# Mutating a minibinder against a bacterial CRM domain-containing protein

The target, a bacterial CRM domain-containing protein: MKTETKKLSPKQRKKLRGMAHHYDPVVMIGKHGLSESVTQALSDALLSHELIKVKFQNFKDQKKEIALKVETTTKSHLVGLVGNIAIFYKQNPDPKKRKIDY

The starting binder: GLEMVELPANLSLDEVVARIEELVEQGRNIYAARWYDKKGRPRPVYYLPDSESFVFPPPGYEDRYPKNAKYYRRVQ

In silico complex, binder last:
């Protein structure tokens, strides 16, 4: 799907961040970072919800690096990273299951 | 064997994490817990020991996580 590789505009990113503002995190990534099991959990969450919030636990310097790796491994968009919170978006490939209008 | 534990009501997400971390440090082999959100709904949380990470499925999606056999093998 071409939407998986298309960059989102700043306006689209802002809208997605606003939608996710009150979400609870679906994944809290621990001190050992990204793993196969965490990657699978993130992929499943994106497929189910398209727009998810993730919390980093006890990180100092590696949050941006990990968030960018999530983006590439799940083929999603990192739309926000503030403090210990990252927000990711991936449009569901099935149009009937799409829930997010950005 | 792997355990699923019951946690008390009225815990925040951070308190749920801290409680599970406590049990893991005590040597318990935990893969999941049942906790209660602020509305009193029973919810699962899954622990991923390879990264010390936690998965909190949203309401209505509890059966989506971690149903994959790969998850269960990695949390053993």

All structures and binding changes here were predicted by computer, with nothing measured in the lab.

## Trial 1: S51D

With S51D, computed binding went down. The binder's Ser51, in a loop, had lain against the target's His32 and shared a backbone hydrogen bond with it. Aspartate reached toward the target's Ser35 and Val38 instead, and the binder's Asp50 lost its hydrogen bonds to Ser35 and Ser37. The larger, charged side chain may have unsettled the loop.

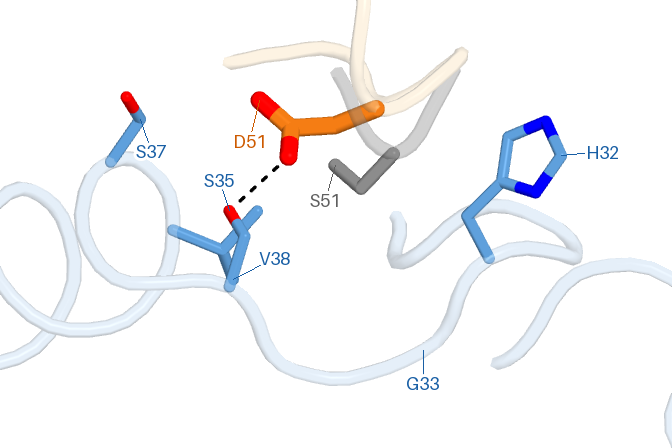
S51D near the target's His32, Ser35 and Val38, with the old side chain gray, the new one orange and target residues blue. In every panel, a dashed line is a polar contact in that particular model; the text follows the consensus of the predictions, so the two can differ.

## Trial 2: Y65S

Y65S left computed binding about the same and was not kept. The binder's Tyr65, another loop residue, had rested on the target's Ala45 and hydrogen-bonded to His49. The much shorter serine made no lasting contact, so those interactions seemed dispensable in this design.

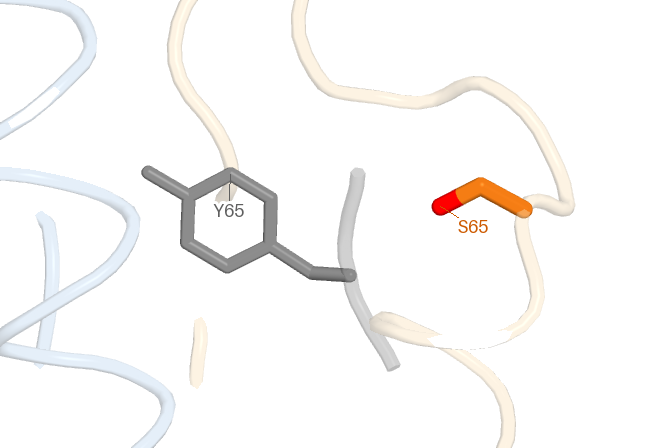
Y65S, with the old binder overlaid on the new pose and no target residue near enough to draw.

## Trial 3: F54N, Y65M, Y71R and R74G

The modelled interface deteriorated sharply under F54N, Y65M, Y71R and R74G, and the binder could no longer be placed reliably. Its Phe54 had paired backbones with the target's Met28, its Tyr71 had lain on the helix bearing the target's Ser37, Gln40, Ala41 and Asp44, and its Arg74 had made no lasting contact. Three aromatic rings went at once, so no single mutation could be blamed.

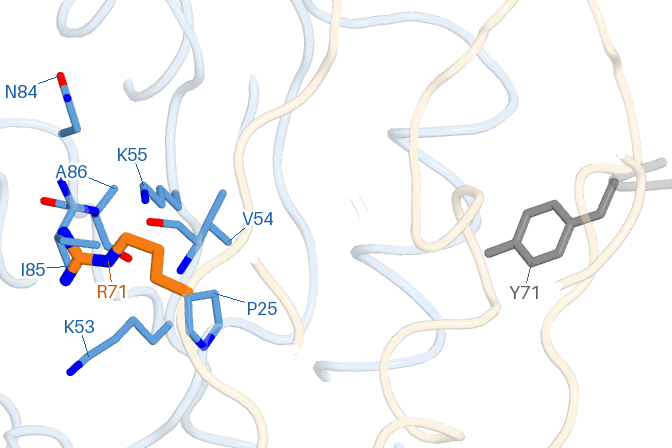
Y71R, with the variant overlaid on the earlier pose, near the target's Pro25, Lys53 and Lys55.

## Trial 4: D50H

Computed binding held roughly steady with D50H, and the starting design stayed in place. Histidine gave up the binder's Asp50 hydrogen bonds to the target's Ser35 and Ser37, and only grazed His32. Losing those bonds was tolerated here, which suggests that their loss alone did not explain trial 1.

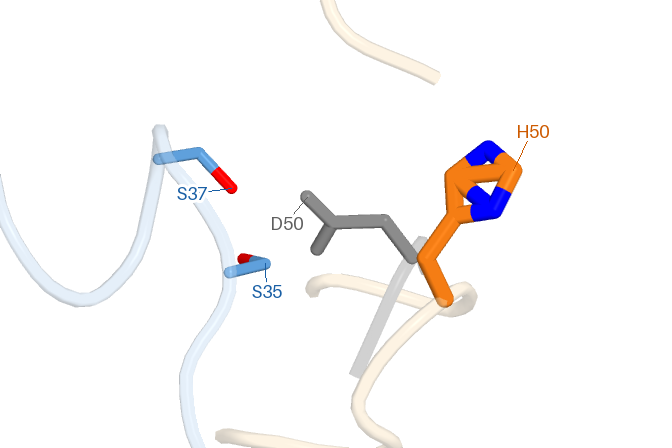
D50H beside the target's Ser35 and Ser37.

## Trial 5: F54I

F54I lowered computed binding. Isoleucine kept this binder strand's backbone hydrogen bond to the target's Met28, but contacts shifted elsewhere: the binder's Pro58 moved off the target's Val26, and its Tyr61 left Ser48 and His49. The phenylalanine ring may have helped position the loop that follows the strand.

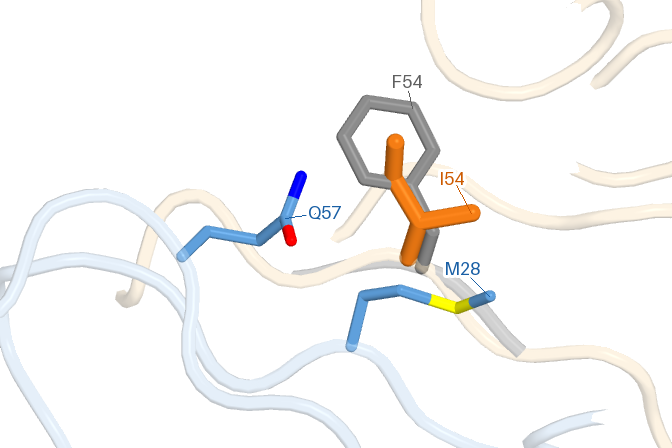
F54I with the target's Met28 and Gln57.

## Trial 6: K67S

Computed binding went up with K67S, making this the best design so far. Lys67, in the binder's second helix, had no stable partner on the target. Serine hydrogen-bonded to the target's Asp44 through both its backbone and its side chain. A short hydroxyl group probably suited that nearby carboxylate better than a long, flexible lysine, despite lysine's favorable charge.

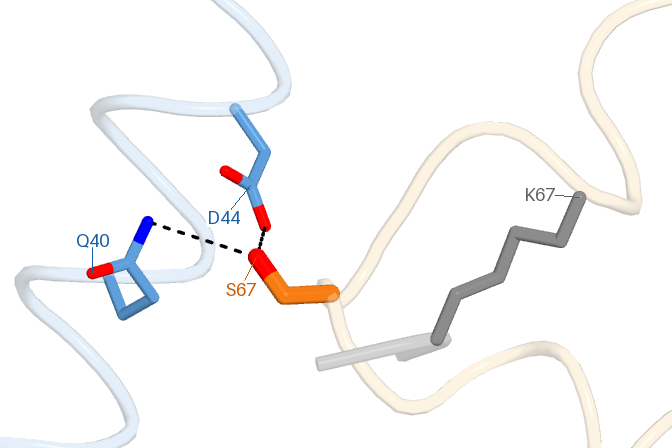
K67S next to the target's Gln40 and Asp44.

## Trial 7: S53I

S53I sent computed binding steeply down, leaving no dependable model of the complex. Ser53, on the binder's pairing strand, had sat against the target's Ile29 and hydrogen-bonded to the backbone of Gly30. Isoleucine has no hydroxyl to make that bond, and its bulk likely crowded the spot.

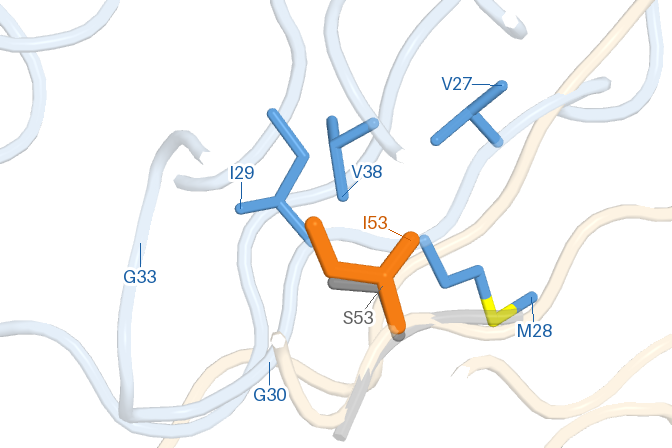
S53I, with the variant overlaid on the earlier pose, near the target's Ile29, Gly30 and Val38.

## Trial 8: P58E

The modelled interface improved with P58E, which joined K67S in the best design so far. Glutamate in this binder loop lay against the target's Val26 and His49, just as proline had, while the binder's Ser67 lost a hydrogen bond to the target's Asp44. The contacts offered no clear reason for the gain.

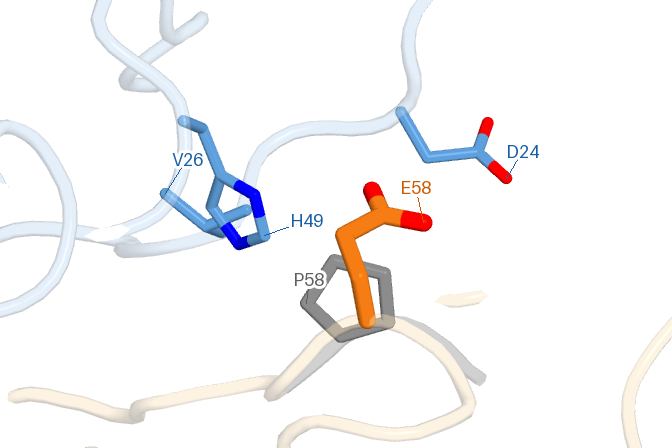
P58E with the target's Asp24, Val26 and His49.

## Trial 9: Q26E, R41K, S51D and E58P

Combining Q26E, R41K, S51D and E58P drove computed binding far down. Binder positions 26 and 41 had no lasting target contact before or after, and Pro58 kept the same partners as glutamate. Asp51 again traded the target's His32 for Ser35 and Val38. Both S51D and the return to proline ran against earlier results, so each may have contributed.

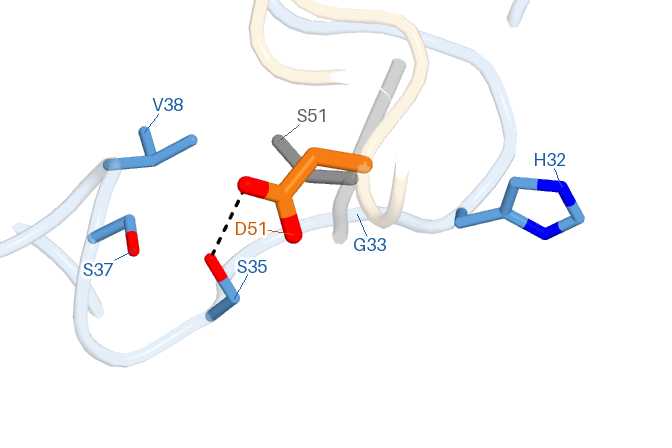
S51D among the target's His32, Ser35, Ser37 and Val38.

## Trial 10: D14S, S53N, E58Q and Y61H

D14S, S53N, E58Q and Y61H together caused a large fall in computed binding, and no trustworthy pose emerged. The binder's Asp14 had formed a salt bridge with the target's Lys55, and its Tyr61 had touched the target's Ser48, His49 and Lys99. Both went along with Ser53, already sensitive in trial 7, and the effects could not be separated.

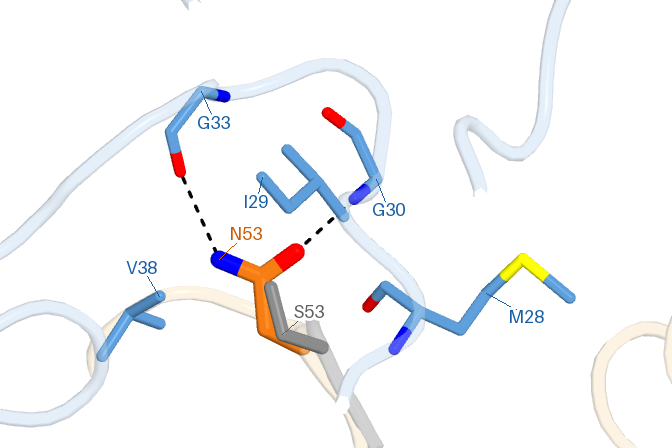
S53N near the target's Ile29, Gly30 and Val38.

## Trial 11: S51N

With S51N alone, the modelled interface deteriorated badly. Asparagine hydrogen-bonded to the target's Gly33 backbone and Ser35, but the backbone bond to His32 disappeared. The binder's Glu52 also lost its salt bridge to the target's Lys31. Since a neutral replacement fared poorly too, size rather than charge looked like the problem at position 51.

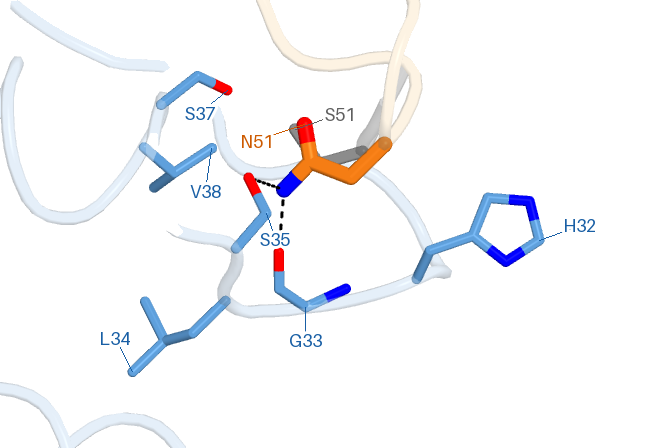
S51N with the target's His32, Gly33, Ser35 and Val38.

## Trial 12: S51E, F56Y, Y61S and Y65F

Computed binding dropped a long way with S51E, F56Y, Y61S and Y65F, and the binder's placement became uncertain. The set enlarged binder position 51 again, added a hydroxyl to the ring lying on the target's Val26 and Met28, and altered both tyrosines touching the target's His49. Any of these could have mattered.

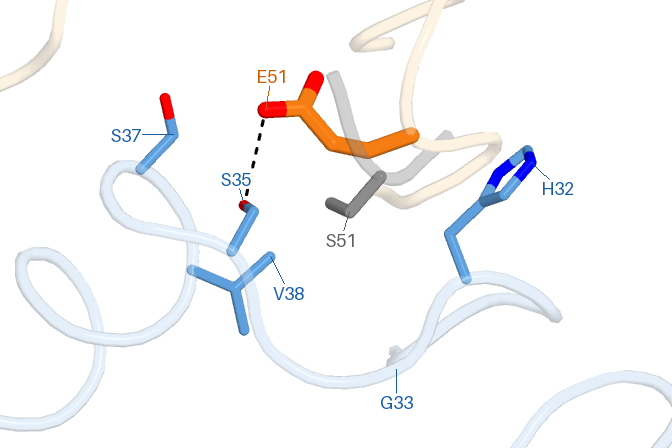
S51E near the target's His32, Ser35 and Val38.

## Trial 13: L13M, E52R, F56Q and Y65Q

A steep decline in computed binding followed L13M, E52R, F56Q and Y65Q. The binder's Arg52 put a positive charge beside the target's Lys31, where glutamate had made a salt bridge. Its Gln56 kept the backbone bond to the target's Val26 but lost the ring's hydrophobic contacts, its Met13 no longer touched the target's Asp24, and its Gln65 found no partner. Repulsion and poorer packing plausibly added up.

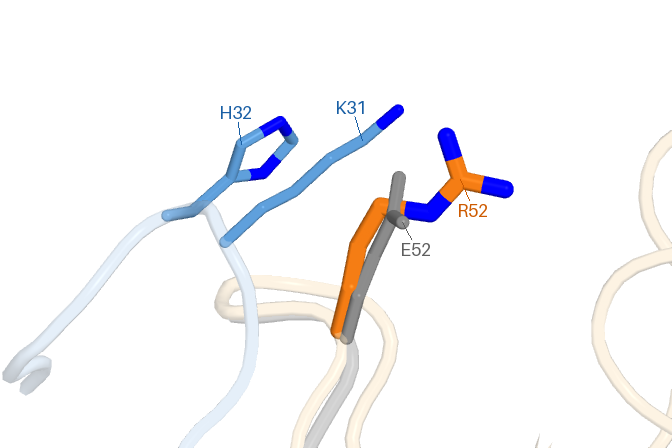
E52R beside the target's Lys31 and His32.

## Trial 14: Y65P

Y65P made the modelled interface much worse. Proline lost the binder tyrosine's contacts with the target's Asp44, Ala45 and His49. Serine had also lost contact here at little cost, although in the starting design. Proline's rigid backbone and missing amide hydrogen may therefore have distorted the loop.

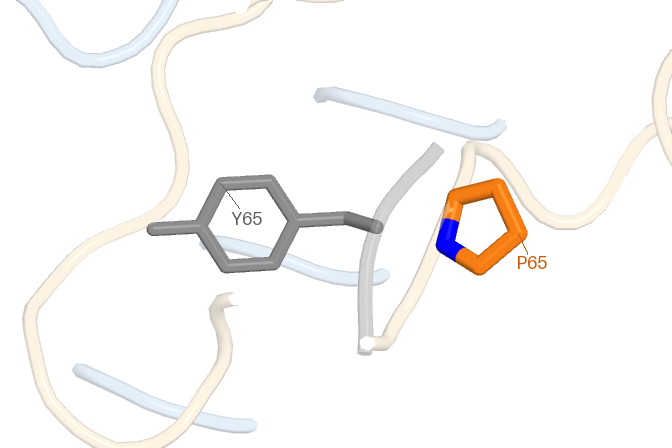
Y65P, with the old binder overlaid on the new pose and no target residue within drawing range.

## Trial 15: E52N, S53V, E58Y and Y65F

Under E52N, S53V, E58Y and Y65F, computed binding went down heavily. The binder's Tyr58 gained contacts with the target's Tyr23, Asp24 and Lys53. However, its Asn52 lacked the salt bridge to the target's Lys31, its Val53 lacked serine's bond to Gly30, and its Phe65 only brushed Ala41. The backbone bond from the binder's Ser51 to the target's His32 also vanished. These losses apparently outweighed the new contacts.

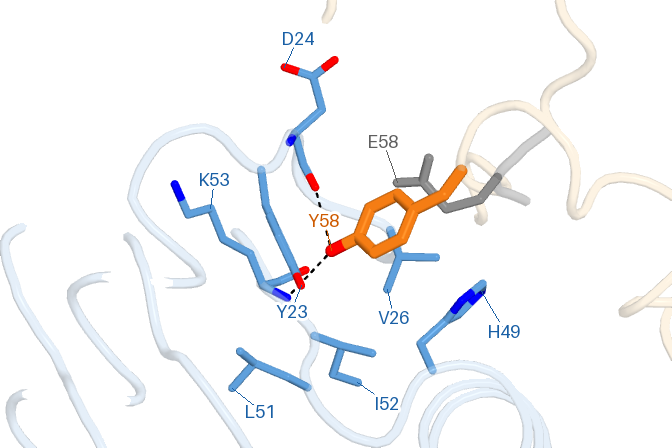
E58Y with the target's Tyr23, Asp24, Val26, His49 and Lys53.

## Trial 16: F56L

F56L reduced computed binding. Leucine preserved the backbone hydrogen bond to the target's Val26 but no longer packed against Val26 and Met28. A new salt bridge from the binder's Arg43 to the target's Asp24 did not compensate. This hydrophobic patch seemed to need the reach of the phenylalanine ring.

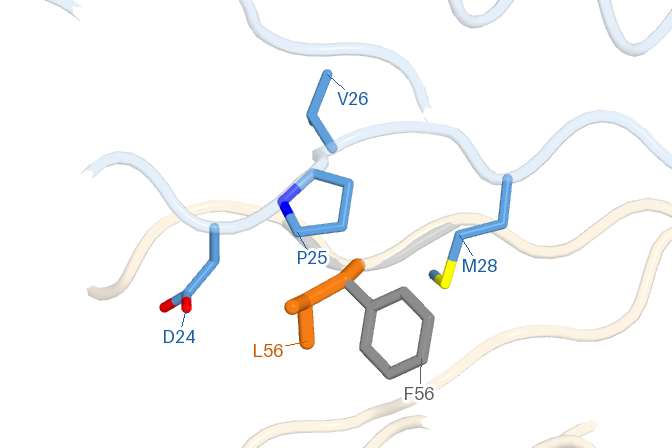
F56L near the target's Val26 and Met28.

## Trial 17: P44L, E58P, R64E and N68L

The modelled interface improved with P44L, E58P, R64E and N68L, and all were kept. The binder's Arg64 had only grazed the target's Asp44 and Ser48, whereas Glu64 lay against Ser48 and hydrogen-bonded to it. The binder's Leu68 brushed the target's Ala41 and Asp44, its Leu44 made no lasting contact, and Pro58 retained glutamate's partners.

Elsewhere, the binder's Val55 settled on the target's Val27 and Ala41, and its Pro66 on Asp44, while its Tyr61 let go of Ser48 and Lys99. A closer fit along the target's helix may explain the gain, but no mutation could be credited alone.

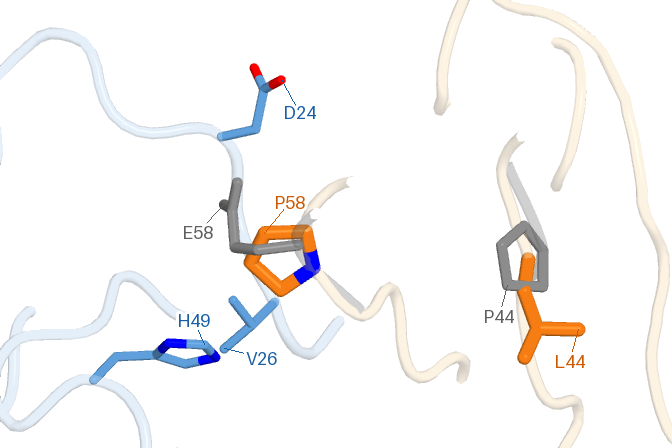
E58P and P44L, with the target's Asp24, Val26 and His49.

## The resulting design

Trial 17 gave the best design overall, with a confidently modelled interface and computed binding far above the start. It carried P44L, R64E, K67S and N68L, with position 58 back to proline.

Its sequence: GLEMVELPANLSLDEVVARIEELVEQGRNIYAARWYDKKGRPRLVYYLPDSESFVFPPPGYEDEYPSLAKYYRRVQ

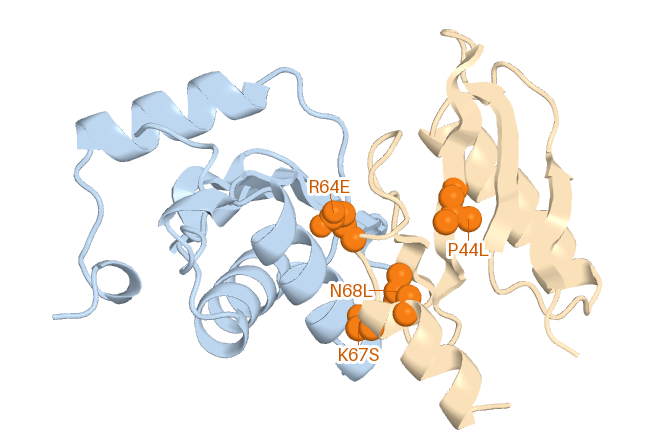
The final complex, with the target pale blue, the binder pale orange and side chains that differ from the start as orange spheres.

## What this target wants from a binder

The predictions favor a binder segment, positions 51 to 56, that runs along the target from His32 to Val26 and makes backbone hydrogen bonds to His32, Met28 and Val26. Within it, they favor small serines at 51 and 53, an acidic residue at 52 facing the target's Lys31, and phenylalanines at 54 and 56, the latter covering the target's Val26 and Met28. The binder's Leu13 and Asp14 also remained, against the target's Met28 and Lys55 respectively, though neither was tested alone.

Along the target's helix, the models favor serine at binder position 67 for Asp44 and, less certainly, glutamate at 64 for Ser48. Binder positions 50, 58 and 65 allowed some variation. The predictions argue against larger side chains at 51 or 53, smaller aliphatic ones at 54 or 56, proline at 65, and probably a positive charge at 52.